# Shaping a minibinder against a Pseudomonas oxidase-like protein

A phenylalanine sits on a loop between two helices of this target, with a glycine on either side. It belongs to a putative pyridoxamine 5'-phosphate oxidase domain-containing protein from Pseudomonas alcaligenes, and an 85-residue helical minibinder was modelled against the surface around it. All the structures and binding effects described here came from computation, not from measurements at the bench.

Target sequence: MDALSLDEELADFISQGALIRLASATATGVPDLCFGLACFVDPARQRLRVAFDERQAGAVLQLAVQGGRAALVFSDPVSHRTVQIKTRDARLGGVAGSELAEIARRVSLANRRLDLIGFGDPFASTLNGYEPERLVFLHCGIHALFDQTPGPNAGKALAGAP

Starting binder: MSFLDFLNFFDDDFSEETKKKAEKIVEAYQERINKIKKEPKTEERKEEVKKLIKFVDNAKAFFKMDPEIFEKFEKLLKELEDLLK

Predicted structure:
């Protein structure tokens, strides 16, 4: 069975300054979550690499990779558009030094959007602050895709759902 | 549903690292307020105070589930409101 892929518009949405949250749950179903920094989509639009500061995110990242199951939530704070991607193959990987500048640029895009709606500096730069030497990538595929934008379509499966 | 509702619908409990970030945000706003107190009372200063009230009120709402942090933002708002008198 072929892996799910994102269309180009959705790939751009999640990769160009969306706010990112990662949720994973314990075996008893209690969710835990953390903030992500930047998402990179491969050329085939089937695989994601999402940057996290491991100091902030480490416990949630460990839950995600132990079970492989997690939900990534991407949102535009200006439009309220929200997309959820569920994954079942989450794994950690390193961040190359050549990728640091683009991660910073994408974080700054998210911070600018927060500023537009009244969450500017120092709130945005502190909330999305990170140490480059602590960056890790969560690597994952796309198991299911949902629209979570508030309104009549909230919870609508876009791909891969039962 | 507002953006604040989106930011907060997961947040029954904050991680220790998130609380540390919240305290840094409070400190940074306090430093900006202290600088503004030393500035001449211009219309430009007044407009900056109004903008900061909005930002601090938004931050307060974001951290509403943590009473200690919420109270710190309340104190910042009172200082800012006093600057408009």
């Amino acid at each position: 069975m072929d892996a799910l892929s994102l269309d180009e518009e959705l790939a751009d949405f999640i990769s160009q300054g969306a706010l990112i949250r990662l949720a994973s749950a314990t075996a008893t179903g209690v969710p835990d979550l953390c903030f992500g920094l930047a998402c990179f989509v491969d050329p085939a639009r089937q695989r994601l690499r999402v940057a996290f500061d491991e100091r902030q995110a480490g416990a949630v990242l460990q839950l995600a990779v132990q079970g492989g199951r997690a939900a990534l939530v991407f949102s535009d704070p200006v439009s309220h558009r929200t997309v959820q991607i569920k994954t079942r193959d989450a794994r950690l990987g390193g961040v190359a030094g050549s990728e640091l500048a683009e991660i910073a640029r994408r974080v700054s895009l998210a911070n600018r959007r927060l500023d537009l709606i009244g969450f500017g500096d120092p709130f945005a730069s502190t909330l999305n602050g990170y140490e480059p030497e602590r960056l890790v990538f969560l690597h994952c595929g796309i198991h299911a895709l949902f629209d979570q934008t508030p309104g009549p379509n909230a919870g609508k499966a876009l791909a891969g759902a039962p | 549903m507002s953006f604040l509702d989106f930011l907060n619908f997961f947040d029954d409990d904050f991680s220790e690292e998130t609380k540390k970030k919240a305290e840094k945000i409070v400190e940074a706003y306090q430093e900006r307020i202290n600088k503004i107190k030393k500035e001449p009372k211009t219309e430009e200063r007044k407009e900056e105070v109004k903008k900061l009230i909005k930002f601090v009120d938004n931050a307060k709402a974001f951290f509403k589930m943590d009473p200690e942090i919420f109270e710190k933002f309340e104190k910042l708002l009172k200082e800012l409101e006093d600057l408009l008198k």

That phenylalanine is the target's F119. At the outset, the binder's first helix lay against it and the nearby strands, the second ran along the target's P122 to L127, and the third covered the target's G118 to F123. Each design below changed the template, meaning the best binder up to that point.

## F3H/I25W

Changing F3 in the first helix and I25 in the second was predicted to be damaging. F3 had rested among the target's L19, P77, L114, I117 and F119, while I25 lay against the target's F123 and T126. The new binder could not be placed reliably. Histidine may be too polar for the first site, or tryptophan too bulky for the second, but the pair cannot separate these explanations.

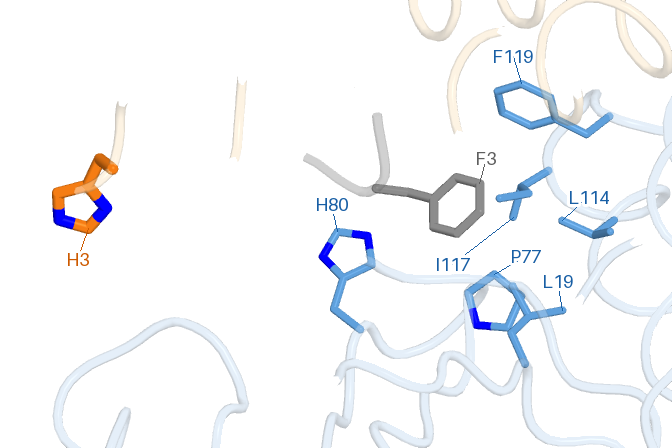
F3H laid onto the template's pose near the target's L19, P77, I117 and F119, with the old side chain gray, the new one orange and target residues blue. The close-ups each come from a single predicted structure, whose polar contacts are dashed; the text counts only contacts that most of the models share.

## F3T

F3T was predicted to be tolerated. Threonine gave up most of the ring's hydrophobic partners, but kept the target's I117 and hydrogen-bonded to the target's H80, which lost its bond to the binder's M1 backbone. New contacts from the binder's F6 and F63 may have compensated. With no clear advantage, F3 stayed.

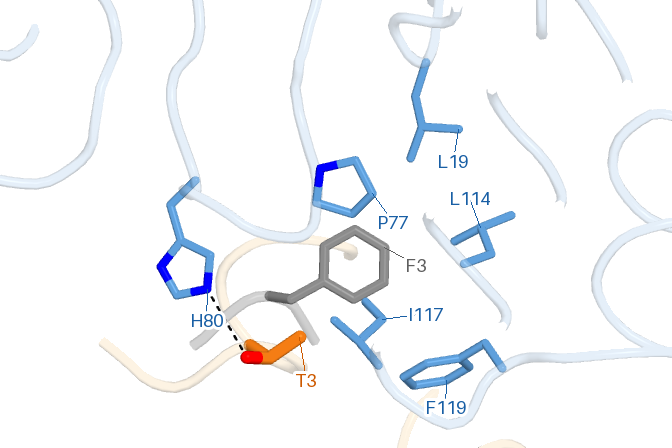
F3T beside the target's L19, P77, H80, I117 and F119.

## Y29F

Y29F, in the second helix, gave a predicted loss. Tyrosine had leaned on the target's P122, and without its hydroxyl the binding position became uncertain. No hydrogen bond to the target had been seen from that hydroxyl, so the contacts leave the loss unexplained.

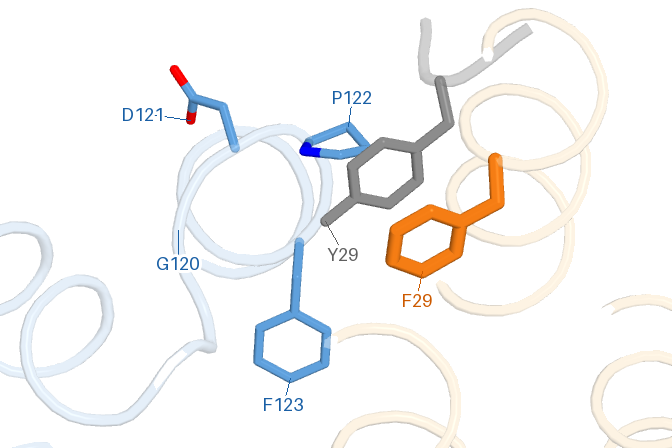
Y29F near the target's D121, P122 and F123.

## L7W

L7W, in the first helix, produced a predicted gain and became the template. Leucine had only grazed the target's R21, whereas tryptophan lay against the target's Q84. The binder's F63 also met the target's F123, although F3 drew away from the target's L19 and L114. The broad indole ring plausibly covered surface that leucine could not reach.

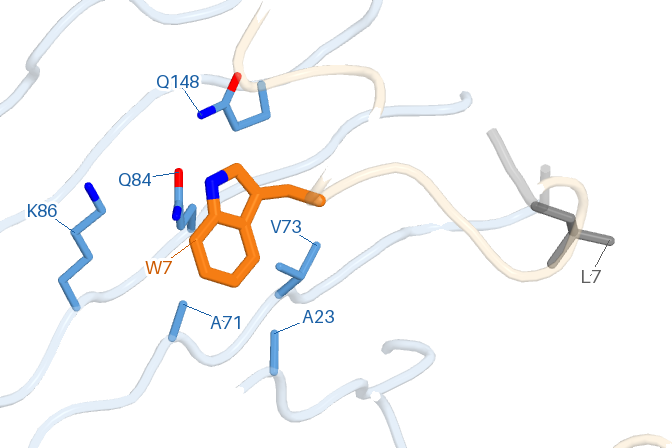
L7W near the target's V73, Q84 and Q148, with the old binder laid onto the new pose.

## K21Y

Predicted affinity was far lower with K21Y. From the second helix, lysine had hydrogen-bonded to the target's Q56 and the backbone of its L127, while also lying along T126. Tyrosine left the binder without a dependable placement. A rigid ring probably cannot stand in for a flexible chain whose charged tip donates several hydrogen bonds.

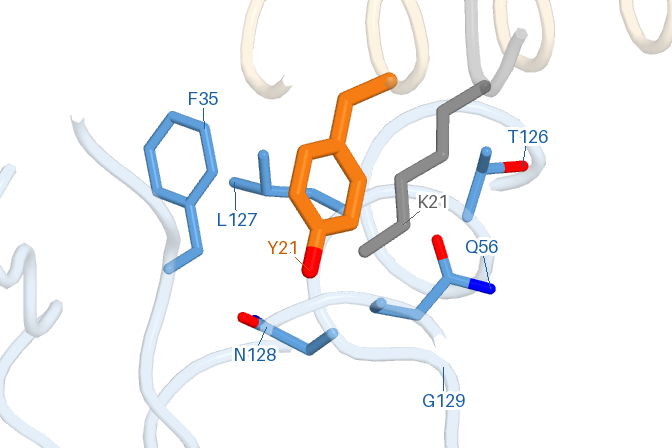
K21Y among the target's F35, Q56, T126 and L127.

## F63V

F63V, in the third helix, was expected to hurt. Phenylalanine had reached the target's F123, but valine made no lasting contact, and the binder shifted. The binder's F3 picked up hydrophobic contacts while its K21 slipped off the target's T126. The large ring may support the binder's own core as well as the interface.

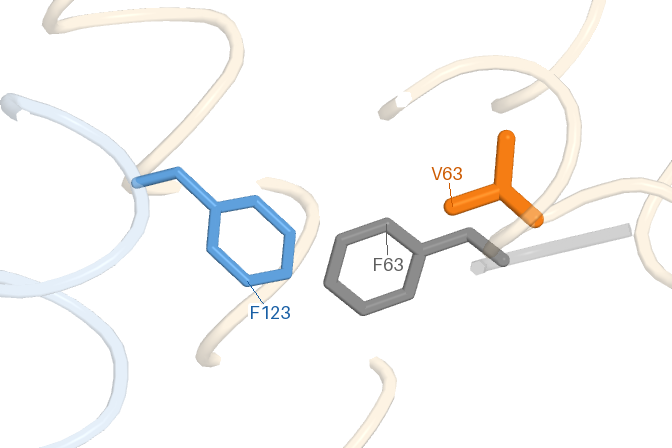
F63V beside the target's F123.

## E17Q/I25V

Together, these second-helix changes were predicted to be harmful. E17 had touched the target's Q56, and I25 the target's F123 and T126, but the variant found no convincing position. Valine may be too short to fill that space, although neither change was tested alone.

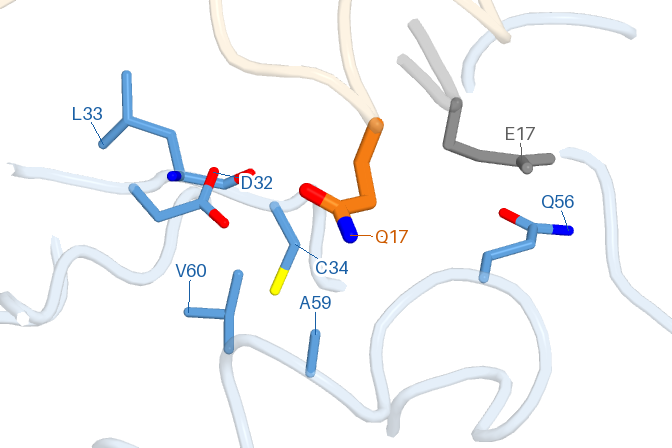
E17Q near the target's L33, C34, Q56 and V60.

## F62R

F62R brought a large predicted loss. This third-helix phenylalanine had nestled against the target's F119, F123 and L127, and with arginine the model could not settle on a binding arrangement. Burying a charge among such oily side chains is the likely problem.

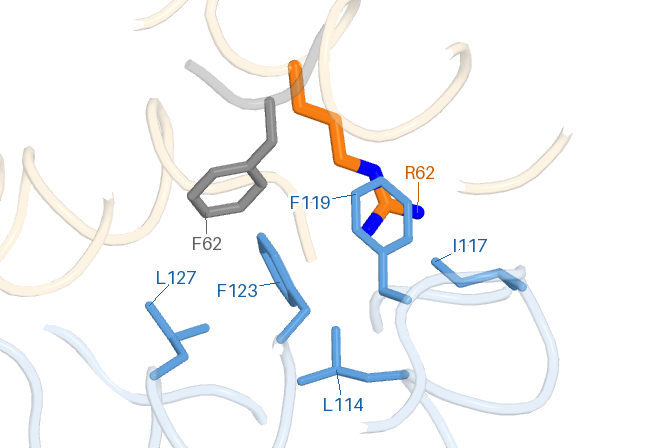
F62R laid onto the template's pose near the target's F119, F123 and L127.

## F55I

F55I, also in the third helix, was predicted to be severely damaging. The ring had lain over the target's G118 and G120, and the isoleucine variant had no reliable placement. Glycines offer mostly backbone, which a side chain that branches close to its own helix may fit poorly.

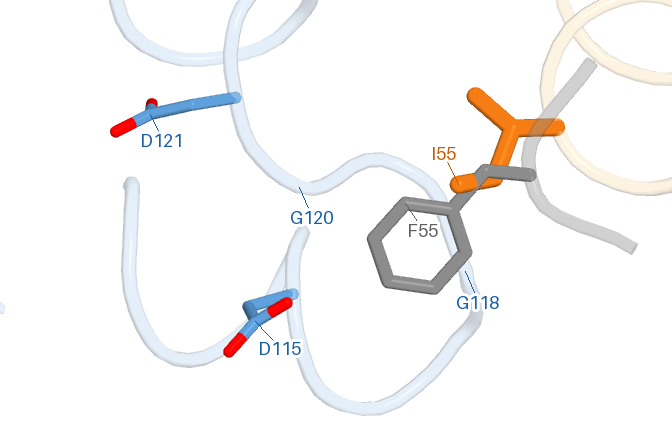
F55I near the target's D115, G118, G120 and D121.

## F9M

F9M was predicted to be harmless. Sitting in the first helix, F9 had only brushed the target's R21 and L33, and methionine made no steady contact. The binder's F3 and F6 gained hydrophobic partners without a net benefit, so the template stood.

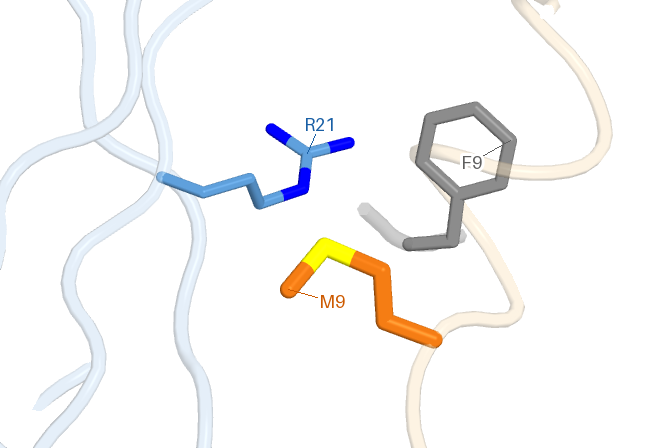
F9M near the target's R21.

## F55N

F55N was predicted to be advantageous and was carried forward. Asparagine only skimmed the target's G118, giving up the ring's fuller contact with the glycine loop, so the contacts do not account for the gain. One reading that also fits F55I is that a small polar group suits this stretch of backbone, flanked by the target's D115 and D121, while a flat ring is acceptable and a branched hydrophobe is not.

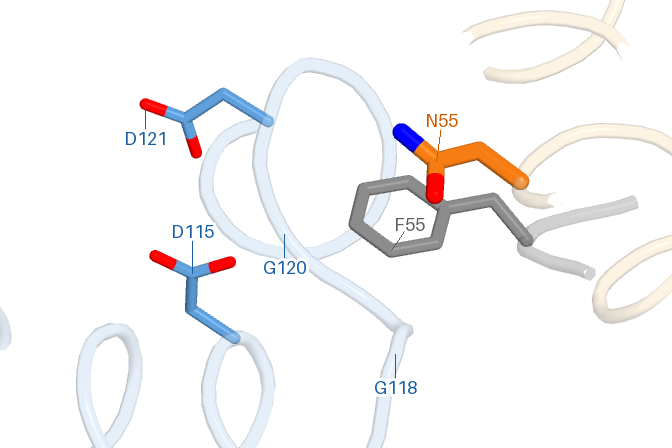
F55N near the target's D115, G118, G120 and D121.

## M1L/E17Q

Predicted affinity was higher with M1L/E17Q, and both changes joined the template. At the binder's N-terminus, leucine kept methionine's contacts with the target's H80 and P150 and added a hydrogen bond from its backbone to H80. Q17 retained the target's F35, reached C34 and hydrogen-bonded to the backbone of Q56. The binder's F10 also met the target's R21 and Q148.

Unlike glutamate, glutamine can donate a hydrogen bond to a backbone carbonyl, which may matter here. Still, neither change can take the credit alone, and E17Q had earlier been part of a predicted loss.

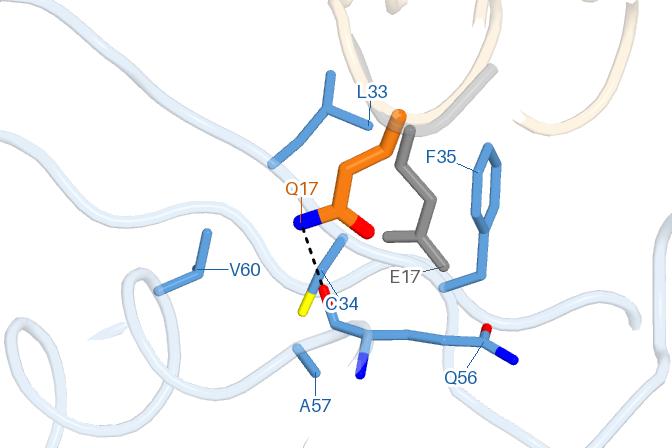
E17Q beside the target's C34, F35 and Q56.

## I25L

I25L was predicted to be tolerated, but was not kept. Leucine touched the target's F123 and T126 just as isoleucine had, while contacts elsewhere came and went. Alongside the paired designs containing tryptophan and valine, this suggests, without proving, that the position suits a medium-sized hydrophobe.

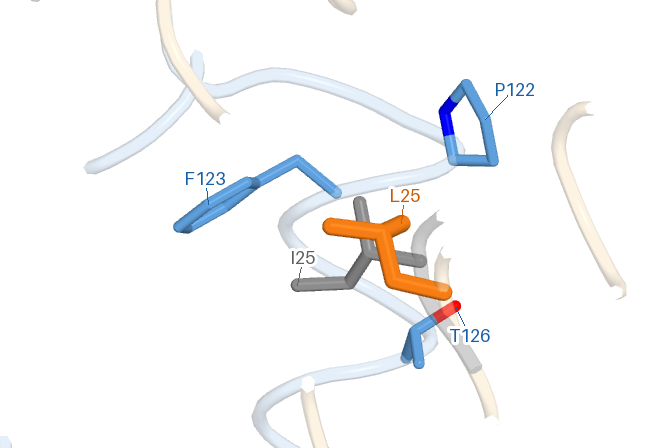
I25L beside the target's P122, F123 and T126.

## D5K

D5K, in the first helix, left predicted affinity about the same and was set aside. Neither side chain held a contact with the target, which probably explains why reversing the charge mattered little. The binder did shift, with its K21 gaining the target's F35 and its F3 leaving the target's P77.

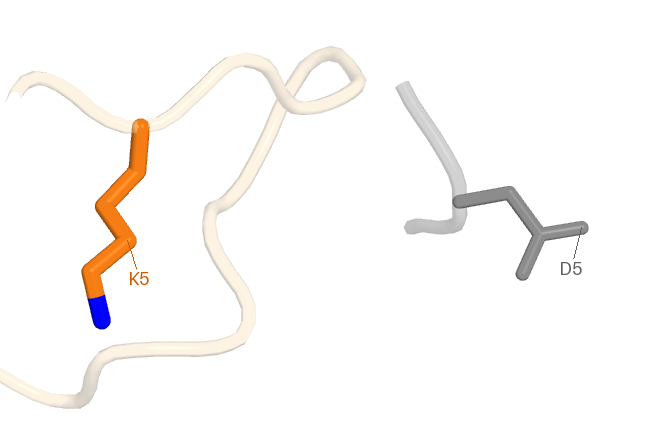
D5K with the old binder laid onto the new pose, and no target residue close enough to draw.

## K21N

K21N was expected to hurt badly. In this template, lysine hydrogen-bonded to the target's Q56 and to the backbone of T126, L127 and G129. Asparagine lost those bonds and made only glancing contact with the target's F35, Q56 and L127. Since tyrosine also fared poorly, polarity alone seems insufficient. The site appears to need lysine's reach and its positive charge, which suits the carbonyls exposed at the end of a helix.

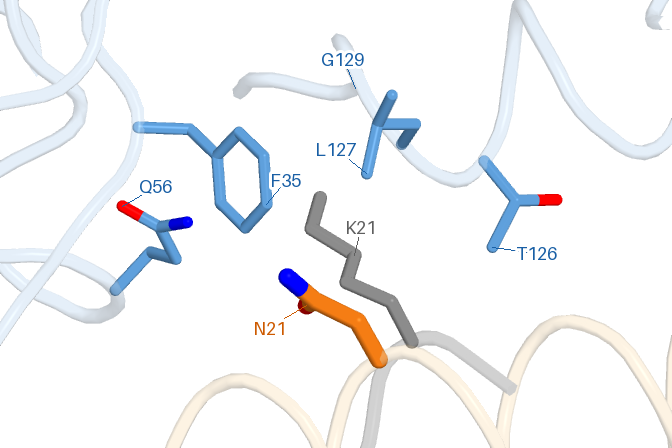
K21N among the target's Q56, T126, L127 and G129.

## F62L

F62L was predicted to be helpful and entered the template. Leucine kept the ring's contacts with the target's F119 and F123. Elsewhere, the binder's D5 met the target's P150, and its F6 traded the target's H80 for L19 and R21. Unlike arginine, leucine preserves the hydrophobic character, and its smaller size may have let the binder seat more comfortably.

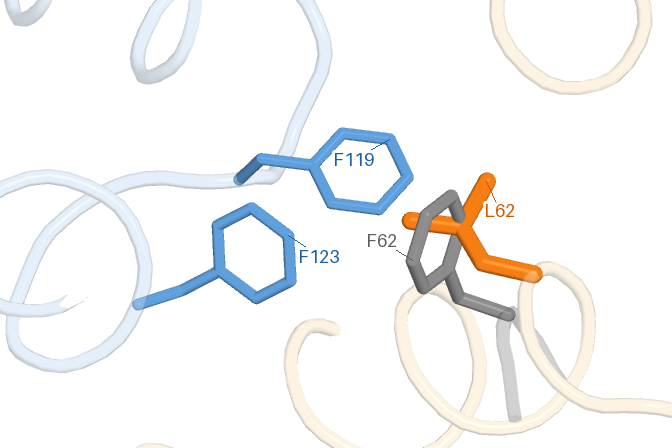
F62L against the target's F119 and F123.

## F9V/D13E

This pair was predicted to be harmless and was not adopted. F9 had by now come to touch the target's Q148, a contact that valine lost. Position 13, in the loop after the first helix, stayed clear of the target with either acid. As with F9M, the ring appeared dispensable.

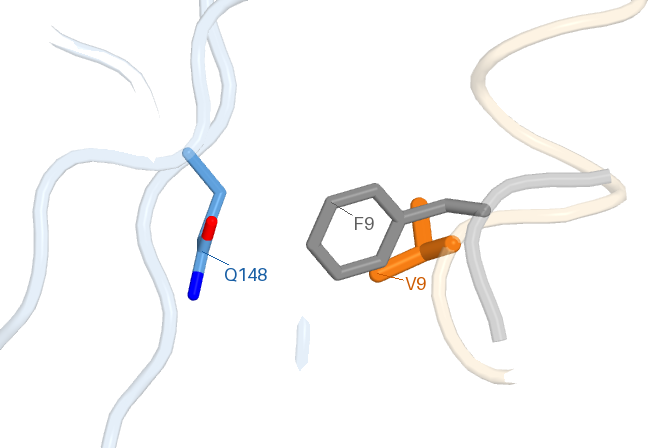
F9V near the target's Q148.

## D13E

Alone, D13E gave neither a clear predicted gain nor a loss, and the template stayed as it was. The longer acid still had no steady partner, although the binder's neighboring D12 touched the target's L33. This supports the view that neither half of the previous pair mattered much.

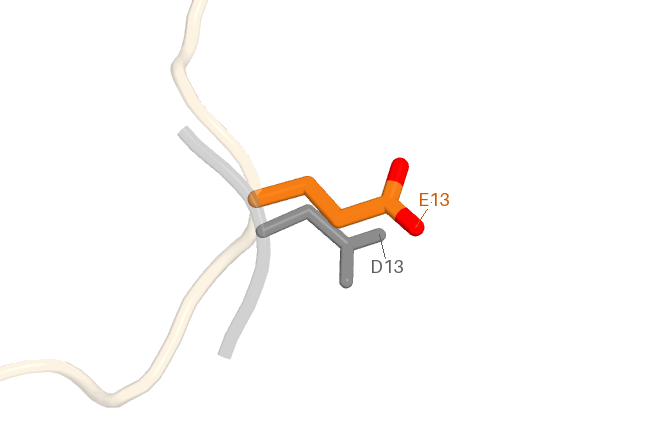
D13E, with no target residue close enough to draw.

## The resulting binder

The best design was the one reached with F62L, carrying M1L/L7W/E17Q/F55N/F62L. Its predicted affinity was far higher than the starting binder's, and its interface was modelled with confidence. In that model, W7 had moved to lie against the target's F35 and L127, with a hydrogen bond from its backbone to the target's R21.

Final binder: LSFLDFWNFFDDDFSEQTKKKAEKIVEAYQERINKIKKEPKTEERKEEVKKLIKNVDNAKALFKMDPEIFEKFEKLLKELEDLLK

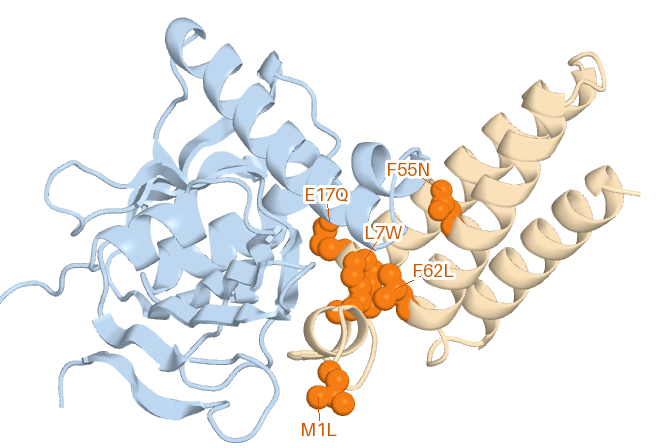
The final complex, with the target pale blue, the binder pale orange and side chains that differ from the start shown as orange spheres.

## What this target wants

The predictions favor a hydrophobic face against the target's F119 and F123, with a polar anchor beside it. On the binder, that meant leucine at 62, isoleucine or leucine at 25, phenylalanine at 63 and tyrosine at 29 over the target's P122. The anchor was the binder's K21, reaching the target's Q56 and the backbone around L127.

They also favor tryptophan at binder position 7 and asparagine at 55, facing the target's glycine loop. Leucine at 1 and glutamine at 17 were supported only as a pair. The binder's F3 made broad hydrophobic contact but could give way to threonine, and positions 5, 9 and 13 accepted the changes tried.

The predictions argue against replacing K21 with a short or aromatic side chain, putting arginine at 62 or isoleucine at 55, shrinking F63 to valine, and removing the hydroxyl of Y29.